Scientist: How does an antibody grip a site where acidic, proline-studded loops meet strands bearing small polar side chains? Our target is a C-type lysozyme inhibitor domain-containing protein from Sphingomonadales, possibly just one domain of it.

The target sequence is: MLAGCSGTDTADTSSNNQAEAPPVAMPPPIVASHTYRCVGGDVIYVDFLKDELSINVRQGSSGPSARLTAPAPDSTYAGNGMTLTVSGKDIDVREPGKPSRKCARA

The starting Fv is: VH: QVQLVQSGAEVKKPGASVKVSCKAFGYIFTERAIHWVRQAPGQGLEWVGWINPYSGKSNYAQKFQGRVTMTRDTSISTAYMELSRLRSDDTAVYYCARPYEGGSGWGIWGQGTMVTVSS VL: DIQMTQSPSSVSASVGDRVTIACRASESIGISLNWYQQRPGKAPQLLIYAASNLHSGVPSRFSGSGSGTDFTLTINSLQPEDFATYYCQQLFGAPRTFGGGTKLEIK

Backbone model:
């Protein structure tokens, strides 16, 4: 499993591609995936990444995935106008122009 | 039982460096961030930075950038914080901490390491 | 940096009293706030995470509330072991910042 591809390029890639452009940074592996059911029936899918700084969020079963980031572990994740805070087994989700939503882990 | 055990107290002169260790027990060391916090005598708590033990990547509070280095040795489940060019106002208890399972709170703290910087 | 202002800086109270400690953030932090108790010579101990969630093993006389910029820790029916210093901590941004502390002393 490719690990540690967040934030820092490896210094040495020996067996392939001498002097090539740096490889595209691989996303960190997913270490947990959870489904959350919000008041009102919305479903949010969250992948937690191994860098402890990133999550992938998808609203609904076929919606696009959005990447949210945090400046440090255990922070609120933000991106695409959304924030998501982990609160025990629940999440608190905030979007512009909407009241906050508490969503419980399924 | 999950715990963090830190190295013993240090006395240093101004201009020296100190390296504090934080050994993890009872969980898979690479699965959780380690944060470092200091507390000067009679004062409040100040965040120094954090390290991802899996990747070794670290981030520091700007105040410490250039003077602090955080590393780890996964073979012995140990995180380190090294602070260089010490001055008297670096005198503090230095703690390592990590989140507790099931929440974002730092429920697991080391016992603290007193670092005294005096001429 | 997000500044955390705690009030009061100290409070005297008796066993059995109800005590409220306030914490204000310089900008909205949602619910990304922890509360810690610290006894002299000991590491901080987590009480509350994400503004209102009681940490495992913490007595129910402790509660947290608030969101955005204004947060409160409440201790109902103080016990002798509750005389300590209390800190709030924001986890919305980096650097992590703590309130200045509230020392709770026996009256």
């Amino acid at each position: 499993m490719l690990a540690g591809c967040s934030g820092t390029d490896t210094a040495d890639t020996s067996s392939n591609n001498q002097a090539e452009a740096p490889p595209v940074a691989m996303p960190p592996p997913i270490v947990a995936s959870h489904t959350y059911r919000c008041v009102g029936g919305d479903v949010i899918y969250v992948d937690f990444l191994k860098d402890e700084l990133s999550i992938n969020v998808r609203q609904g079963s076929s919606g696009p995935s959005a990447r949210l980031t945090a400046p440090a572990p255990d922070s609120t994740y933000a991106g695409n106008g959304m924030t998501l805070t982990v609160s025990g087994k629940d999440i608190d989700v905030r979007e512009p122009g909407k009241p906050s939503r508490k969503c419980a882990r399924a | 039982q999950v715990q963090l055990v830190q190295s013993g107290a240090e006395v240093k002169k101004p201009g020296a460096s100190v390296k504090v260790s934080c050994k993890a027990f009872g969980y898979i060391f690479t699965e959780r961030a380690i944060h470092w916090v200091r507390q000067a005598p009679g004062q409040g708590l100040e965040w120094v930075g954090w390290i991802n033990p899996y990747s070794g990547k670290s981030n520091y509070a700007q105040k410490f950038q250039g003077r602090v280095t955080m590393t780890r040795d996964t073979s012995i489940s140990t995180a380190y914080m090294e602070l260089s060019r010490l001055r008297s106002d670096d005198t503090a208890v230095y703690y390592c901490a990590r989140p507790y399972e099931g929440g974002s709170g730092w429920g697991i703290w080391g016992q603290g390491t007193m670092v005294t910087v005096s001429s | 940096d997000i500044q955390m202002t705690q009030s009061p800086s100290s409070v005297s109270a008796s066993v059995g009293d109800r005590v409220t400690i306030a914490c204000r953030a310089s900008e909205s932090i949602g619910i990304s706030l922890n509360w810690y108790q610290q006894r002299p010579g000991k590491a901080p101990q987590l009480l509350i995470y994400a503004a209102s969630n009681l940490h495992s093993g913490v007595p129910s006389r402790f509660s947290g509330s608030g969101s955005g910029t204004d947060f409160t820790l409440t201790i109902n029916s103080l016990q002798p072991e509750d005389f300590a210093t209390y800190y709030c901590q924001q986890l919305f941004g980096a650097p992590r910042t703590f309130g200045g502390g509230t020392k709770l002393e026996i009256k």

Colleague: It has to pack closely without leaving polar groups buried and unpaired. Every structure and outcome here is a computed estimate, not a measurement. Binder residues carry VH or VL, all others are the target's, and numbering is sequential along each chain.

Scientist: What does the framework mutation VL Y49W do?

Colleague: It is predicted to bind far more weakly than the start. VL Tyr49 rests against target Gly88, where an indole may be too broad, though the mutant cannot be placed reliably.

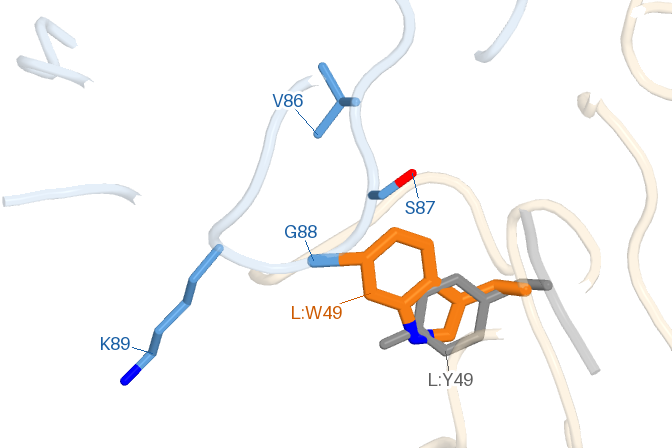
VL Y49W near target Ser87 and Gly88, with the old side chain gray, the new orange and target residues blue. Each close-up shows one of several predicted models, with close polar atoms joined by dashes; the discussion ignores those that don't recur across predictions.

Scientist: And VL S32T, in CDR-L1?

Colleague: The modelled interface deteriorates sharply. VL Ser32 hydrogen-bonds to target Thr76. Threonine keeps the hydroxyl but yields no dependable pose, perhaps because its methyl group crowds the site.

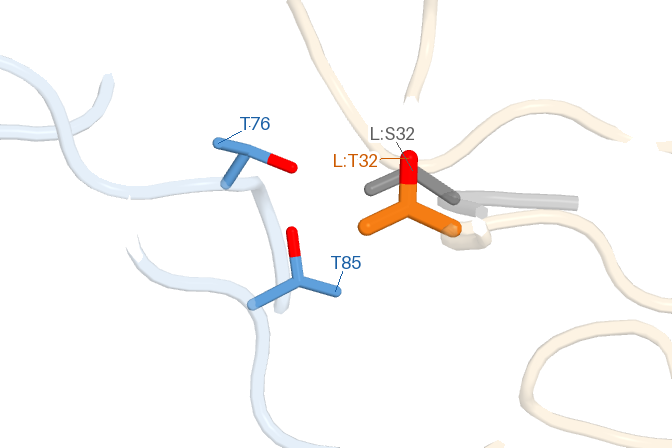
VL S32T, overlaid on the earlier pose, with target Thr76 and Thr85.

Scientist: What about VH N52D, in CDR-H2?

Colleague: It is computed to be strongly unfavorable. VH Asn52 hydrogen-bonds to the backbone of target Lys50 and Asp51. The new pose is uncertain, but aspartate plausibly repels this acidic loop.

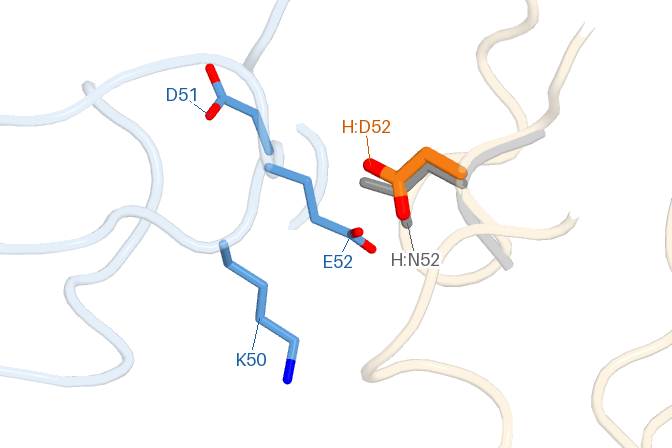
VH N52D, overlaid on the earlier pose, with target Lys50, Asp51 and Glu52.

Scientist: How does VL G93W fare in CDR-L3?

Colleague: Predicted binding is much weaker. VL Gly93 only grazes target Pro71, and tryptophan leaves the complex unresolved. The loop may need glycine's smallness or flexibility.

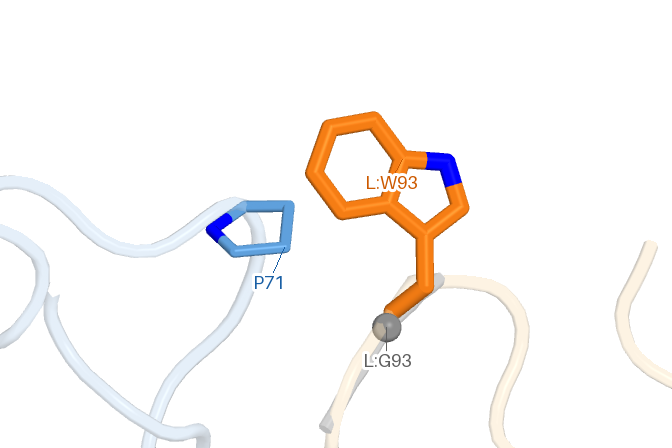
VL G93W beside target Pro71.

Scientist: And VL L91Y, in the same loop?

Colleague: The modelled interface deteriorates. VL Leu91 packs against target Asp74 while its backbone hydrogen-bonds to Ser75. A rigid ring might disturb both, but there is no trustworthy pose to check.

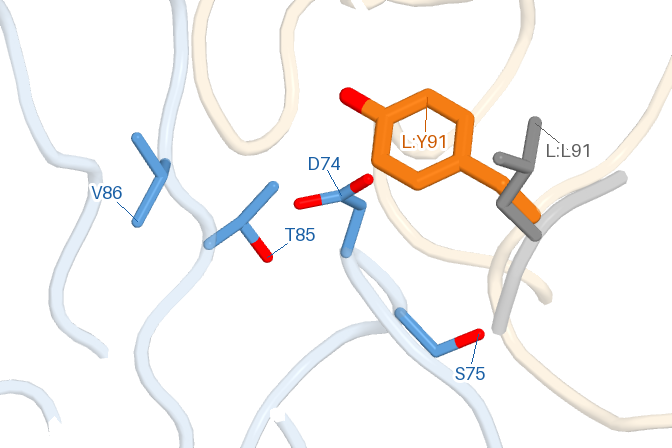
VL L91Y with target Asp74 and Ser75.

Scientist: What happens with VH G102L, in CDR-H3?

Colleague: This candidate is predicted to bind far more tightly and becomes the running best. VH Gly102 only brushes target Gly88, whereas leucine reaches Phe48, and VH His35 gains a hydrogen bond to target Asp74. Burying more nonpolar surface probably helps.

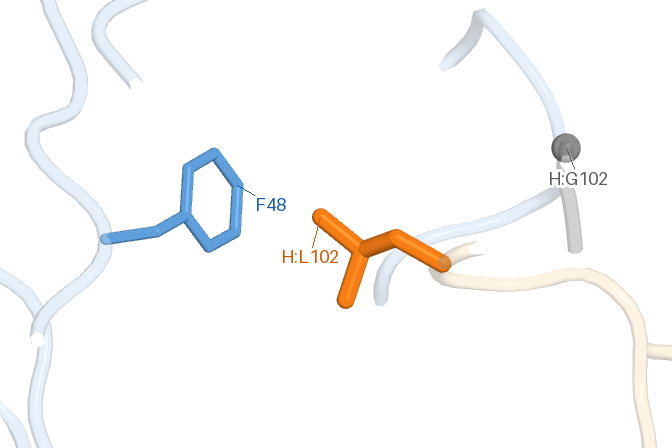
VH G102L near target Phe48, with the old binder overlaid on the new pose.

Scientist: Suppose we add VH G103W next door?

Colleague: That is computed to be unfavorable. VH Gly103 makes a backbone-to-backbone hydrogen bond with target Gly88. Tryptophan instead contacts Phe48 and Val86, its backbone bonding to Asp74. Meanwhile VH Leu102 loses Phe48, and the bonds from VH His35 to Asp74 and VH Asn52 to Lys50 disappear, so the ring seems to gain at its neighbors' expense.

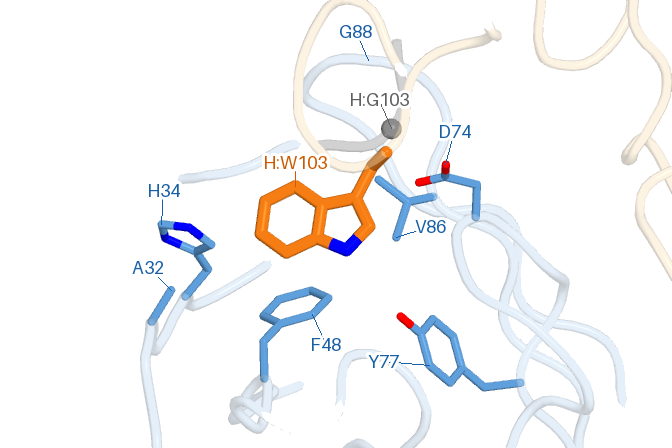
VH G103W among target Phe48, Asp74, Val86 and Gly88.

Scientist: What of VL F92R, in CDR-L3?

Colleague: It is predicted to bind more weakly. Both side chains lie against target Thr76, so the contacts don't explain the difference.

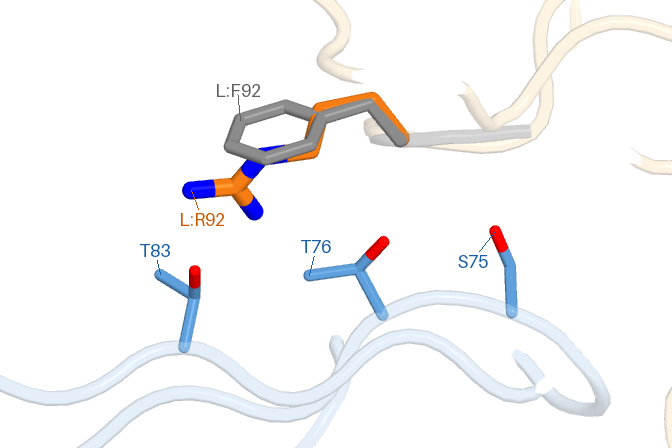
VL F92R with target Ser75, Thr76 and Thr83.

Scientist: And VH N52L, back in CDR-H2?

Colleague: The modelled interface improves, so this mutation joins the running best. Leucine trades asparagine's hydrogen bond to the target Lys50 backbone for packing against Glu52, Leu53 and Pro73. VH Trp50 shifts from target Leu53 to Ala72, and VL Arg96 loses its bond to the Pro73 backbone. Together with the aspartate result, this suggests that uncharged packing matters more here than the hydrogen bond.

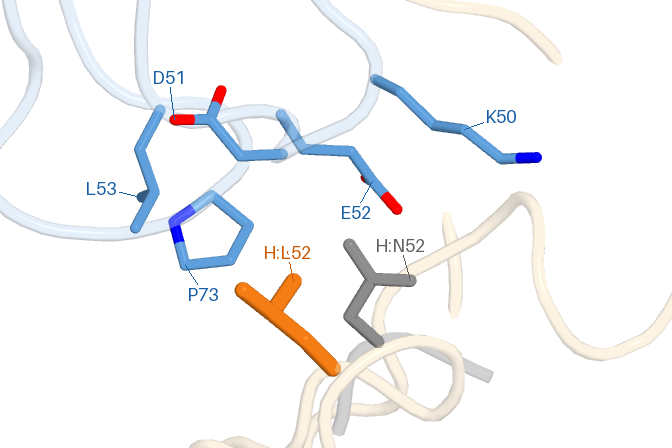
VH N52L with target Lys50, Glu52, Leu53 and Pro73.

Scientist: How about VH R32K, in CDR-H1?

Colleague: Predicted binding is essentially unchanged, and arginine stays. Either cation only skims target Glu52 in this design.

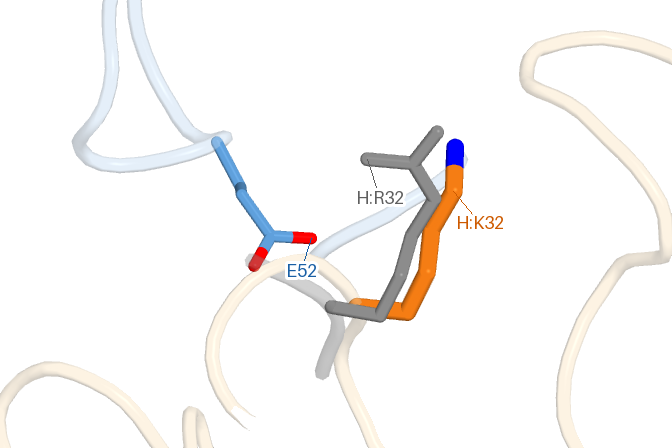
VH R32K beside target Glu52.

Scientist: And at the next position, VH A33Y?

Colleague: It is computed to be unfavorable. VH Ala33 touches target Pro73, and its backbone hydrogen-bonds to Glu52. Tyrosine contacts both but loses that bond, while VH Leu52 leaves Glu52 and VH Pro99 leaves Asp74. New hydrogen bonds from VL Ser32 and VL Arg96 apparently cannot compensate.

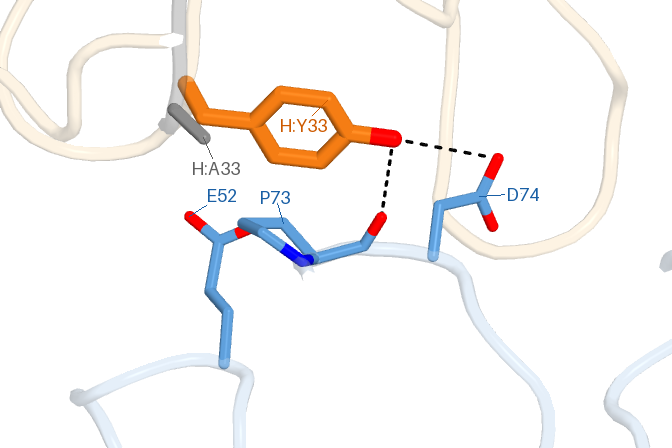
VH A33Y with target Glu52, Pro73 and Asp74.

Scientist: What does VH W50L do in CDR-H2?

Colleague: The modelled interface deteriorates badly. VH Trp50 covers target Ala72 and Pro73, while leucine reaches only Pro73. VH His35 also loses its bond to Asp74, although hydrogen bonds form elsewhere. The broad indole probably suits this nonpolar patch better.

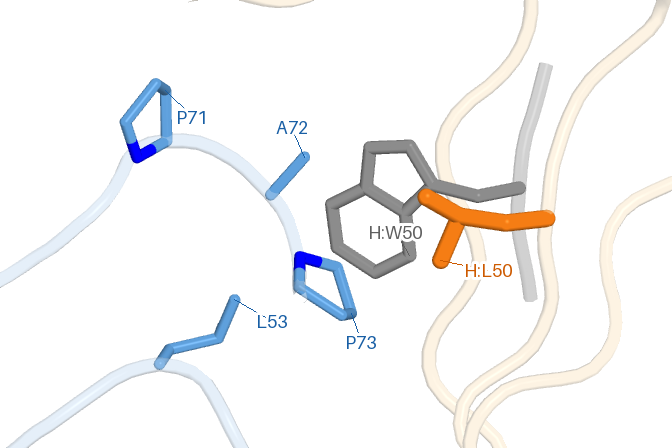
VH W50L with target Leu53, Ala72 and Pro73.

Scientist: And VL A50V, in CDR-L2?

Colleague: It is computed to be about neutral, so alanine remains. Both residues sit against target Ser87, and a hydrogen bond gained between VL Ser32 and target Thr76 brings no evident benefit.

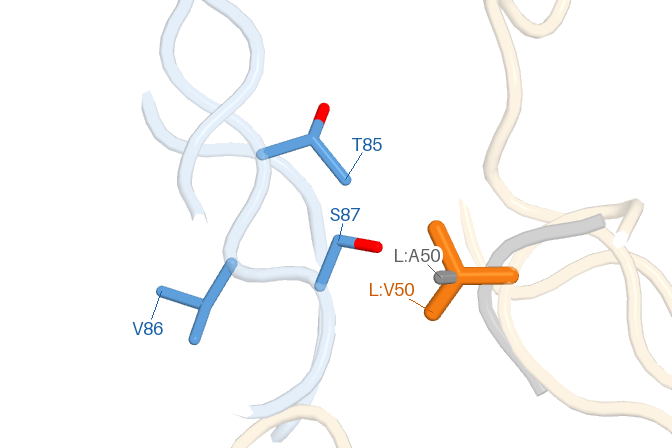
VL A50V with target Thr85, Val86 and Ser87.

Scientist: What about VH A33K?

Colleague: This candidate is predicted to bind far more weakly. Alanine's fit against target Glu52 and Pro73 gives way to an uncertain pose. Given the tyrosine result, limited room may outweigh any attraction to nearby acids.

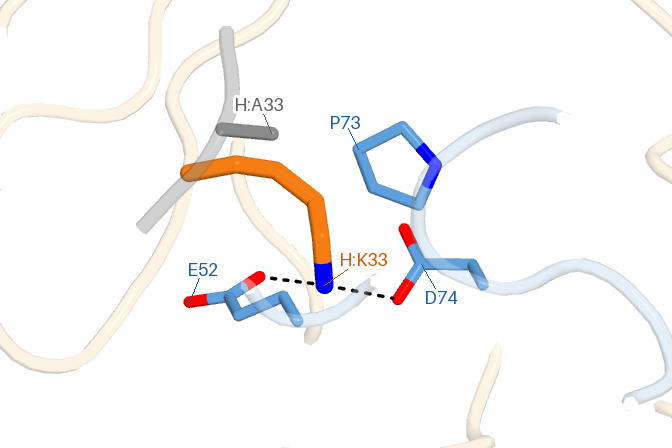
VH A33K with target Glu52, Pro73 and Asp74.

Scientist: How does VL N53P fare in CDR-L2?

Colleague: The modelled interface holds about level, and asparagine is kept. Proline gives up the hydrogen bond to target Ser87 and scarcely meets it, suggesting that bond is dispensable.

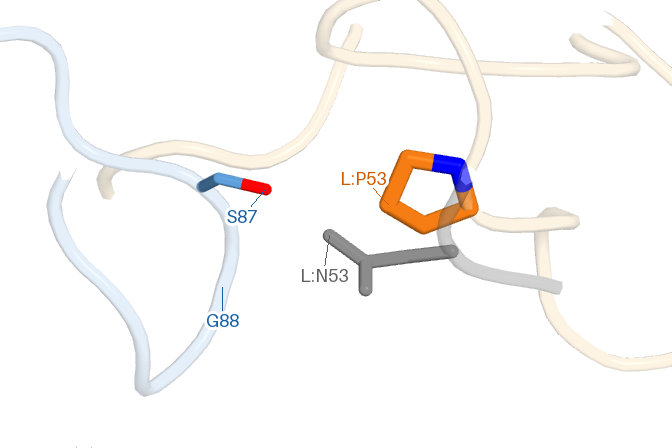
VL N53P beside target Ser87 and Gly88.

Scientist: And VL G30Y, in CDR-L1?

Colleague: Predicted binding weakens. Tyrosine packs against target Arg94, which glycine hardly reaches, and VL Ser32 and VL Arg96 gain hydrogen bonds. However, the pose shifts, which may cost more than those contacts return.

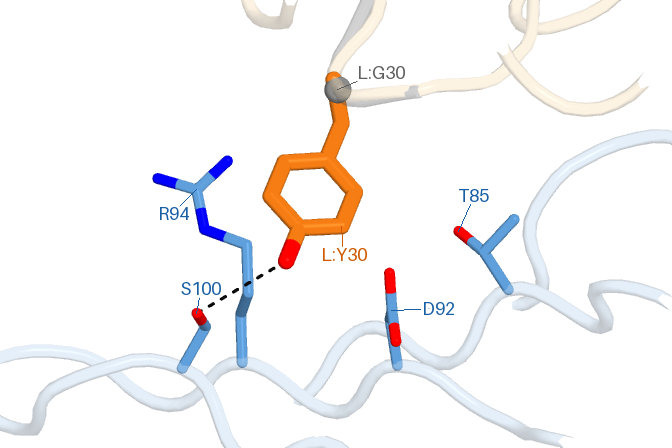
VL G30Y near target Asp92 and Arg94, with the old binder overlaid on the new pose.

Scientist: What happens with VL G93E?

Colleague: It is computed to be unfavorable. Glutamate, like glycine, only grazes target Pro71 and Ser75, and VL Arg96 regains its bond to the Pro73 backbone. These contacts don't explain the loss; as with tryptophan, the loop may prefer glycine's freedom.

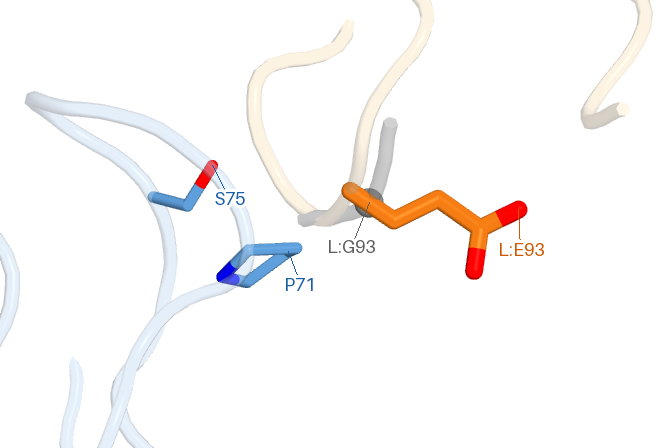
VL G93E with target Pro71 and Ser75.

Scientist: And VH S55N, in CDR-H2?

Colleague: It is predicted to bind more tightly and becomes the running best. Neither residue keeps steady contact with the target, so the effect is presumably indirect. VH Arg32 gains a salt bridge to target Glu52, VH Trp50 regains Leu53 and VH Leu52 meets Asp51, while VH His35 loses its bond to Asp74.

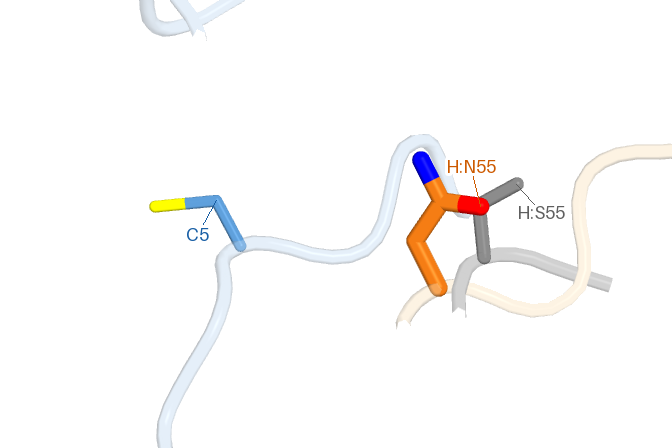
VH S55N with target Cys5.

Scientist: Which candidate ranks highest overall?

Colleague: The one carrying VH G102L+N52L+S55N. It has a confidently modelled interface and is predicted to bind far more tightly than the start.

Its sequence is: VH: QVQLVQSGAEVKKPGASVKVSCKAFGYIFTERAIHWVRQAPGQGLEWVGWILPYNGKSNYAQKFQGRVTMTRDTSISTAYMELSRLRSDDTAVYYCARPYELGSGWGIWGQGTMVTVSS VL: DIQMTQSPSSVSASVGDRVTIACRASESIGISLNWYQQRPGKAPQLLIYAASNLHSGVPSRFSGSGSGTDFTLTINSLQPEDFATYYCQQLFGAPRTFGGGTKLEIK

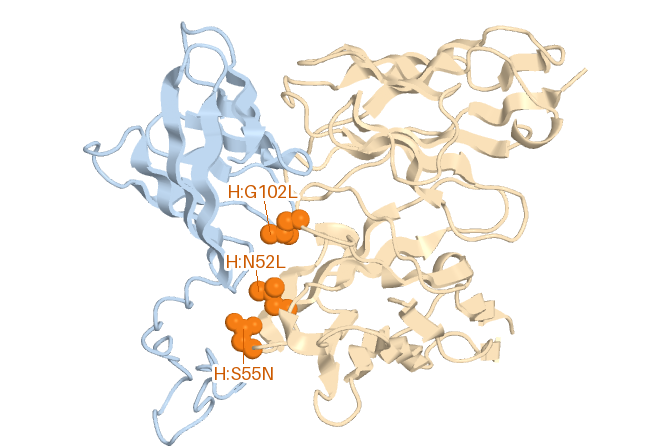
The whole final complex, with the target pale blue, the binder pale orange and side chains that differ from the start as orange spheres.

Scientist: So what does this target want from a binder?

Colleague: The predictions favor close, uncharged packing around target Pro73: a broad aromatic at VH Trp50, an aliphatic side chain at VH Leu52 and a small one at VH Ala33. They also favor VH Leu102, which ends up against target Glu52 and Asp74 rather than Phe48, and VH Asn55 outside the contact surface.

Polar partners surround that core. VH Arg32 pairs with target Glu52, VH Trp106 and the VH Gly103 backbone bond to Asp74, and VL Arg96 bonds to Ser75. Alongside, VL Leu91, VL Phe92 and VL Tyr49 cover target Asp74, Thr76 and Gly88, respectively.

The predictions disfavor negative charge at VH 52, leucine at VH 50, branching at VL 32 and arginine at VL 92. Extra bulk also fares poorly at VH 33 and 103 and at VL 30, 49, 91 and 93. A larger side chain seems to help only where the surrounding fit can accommodate it.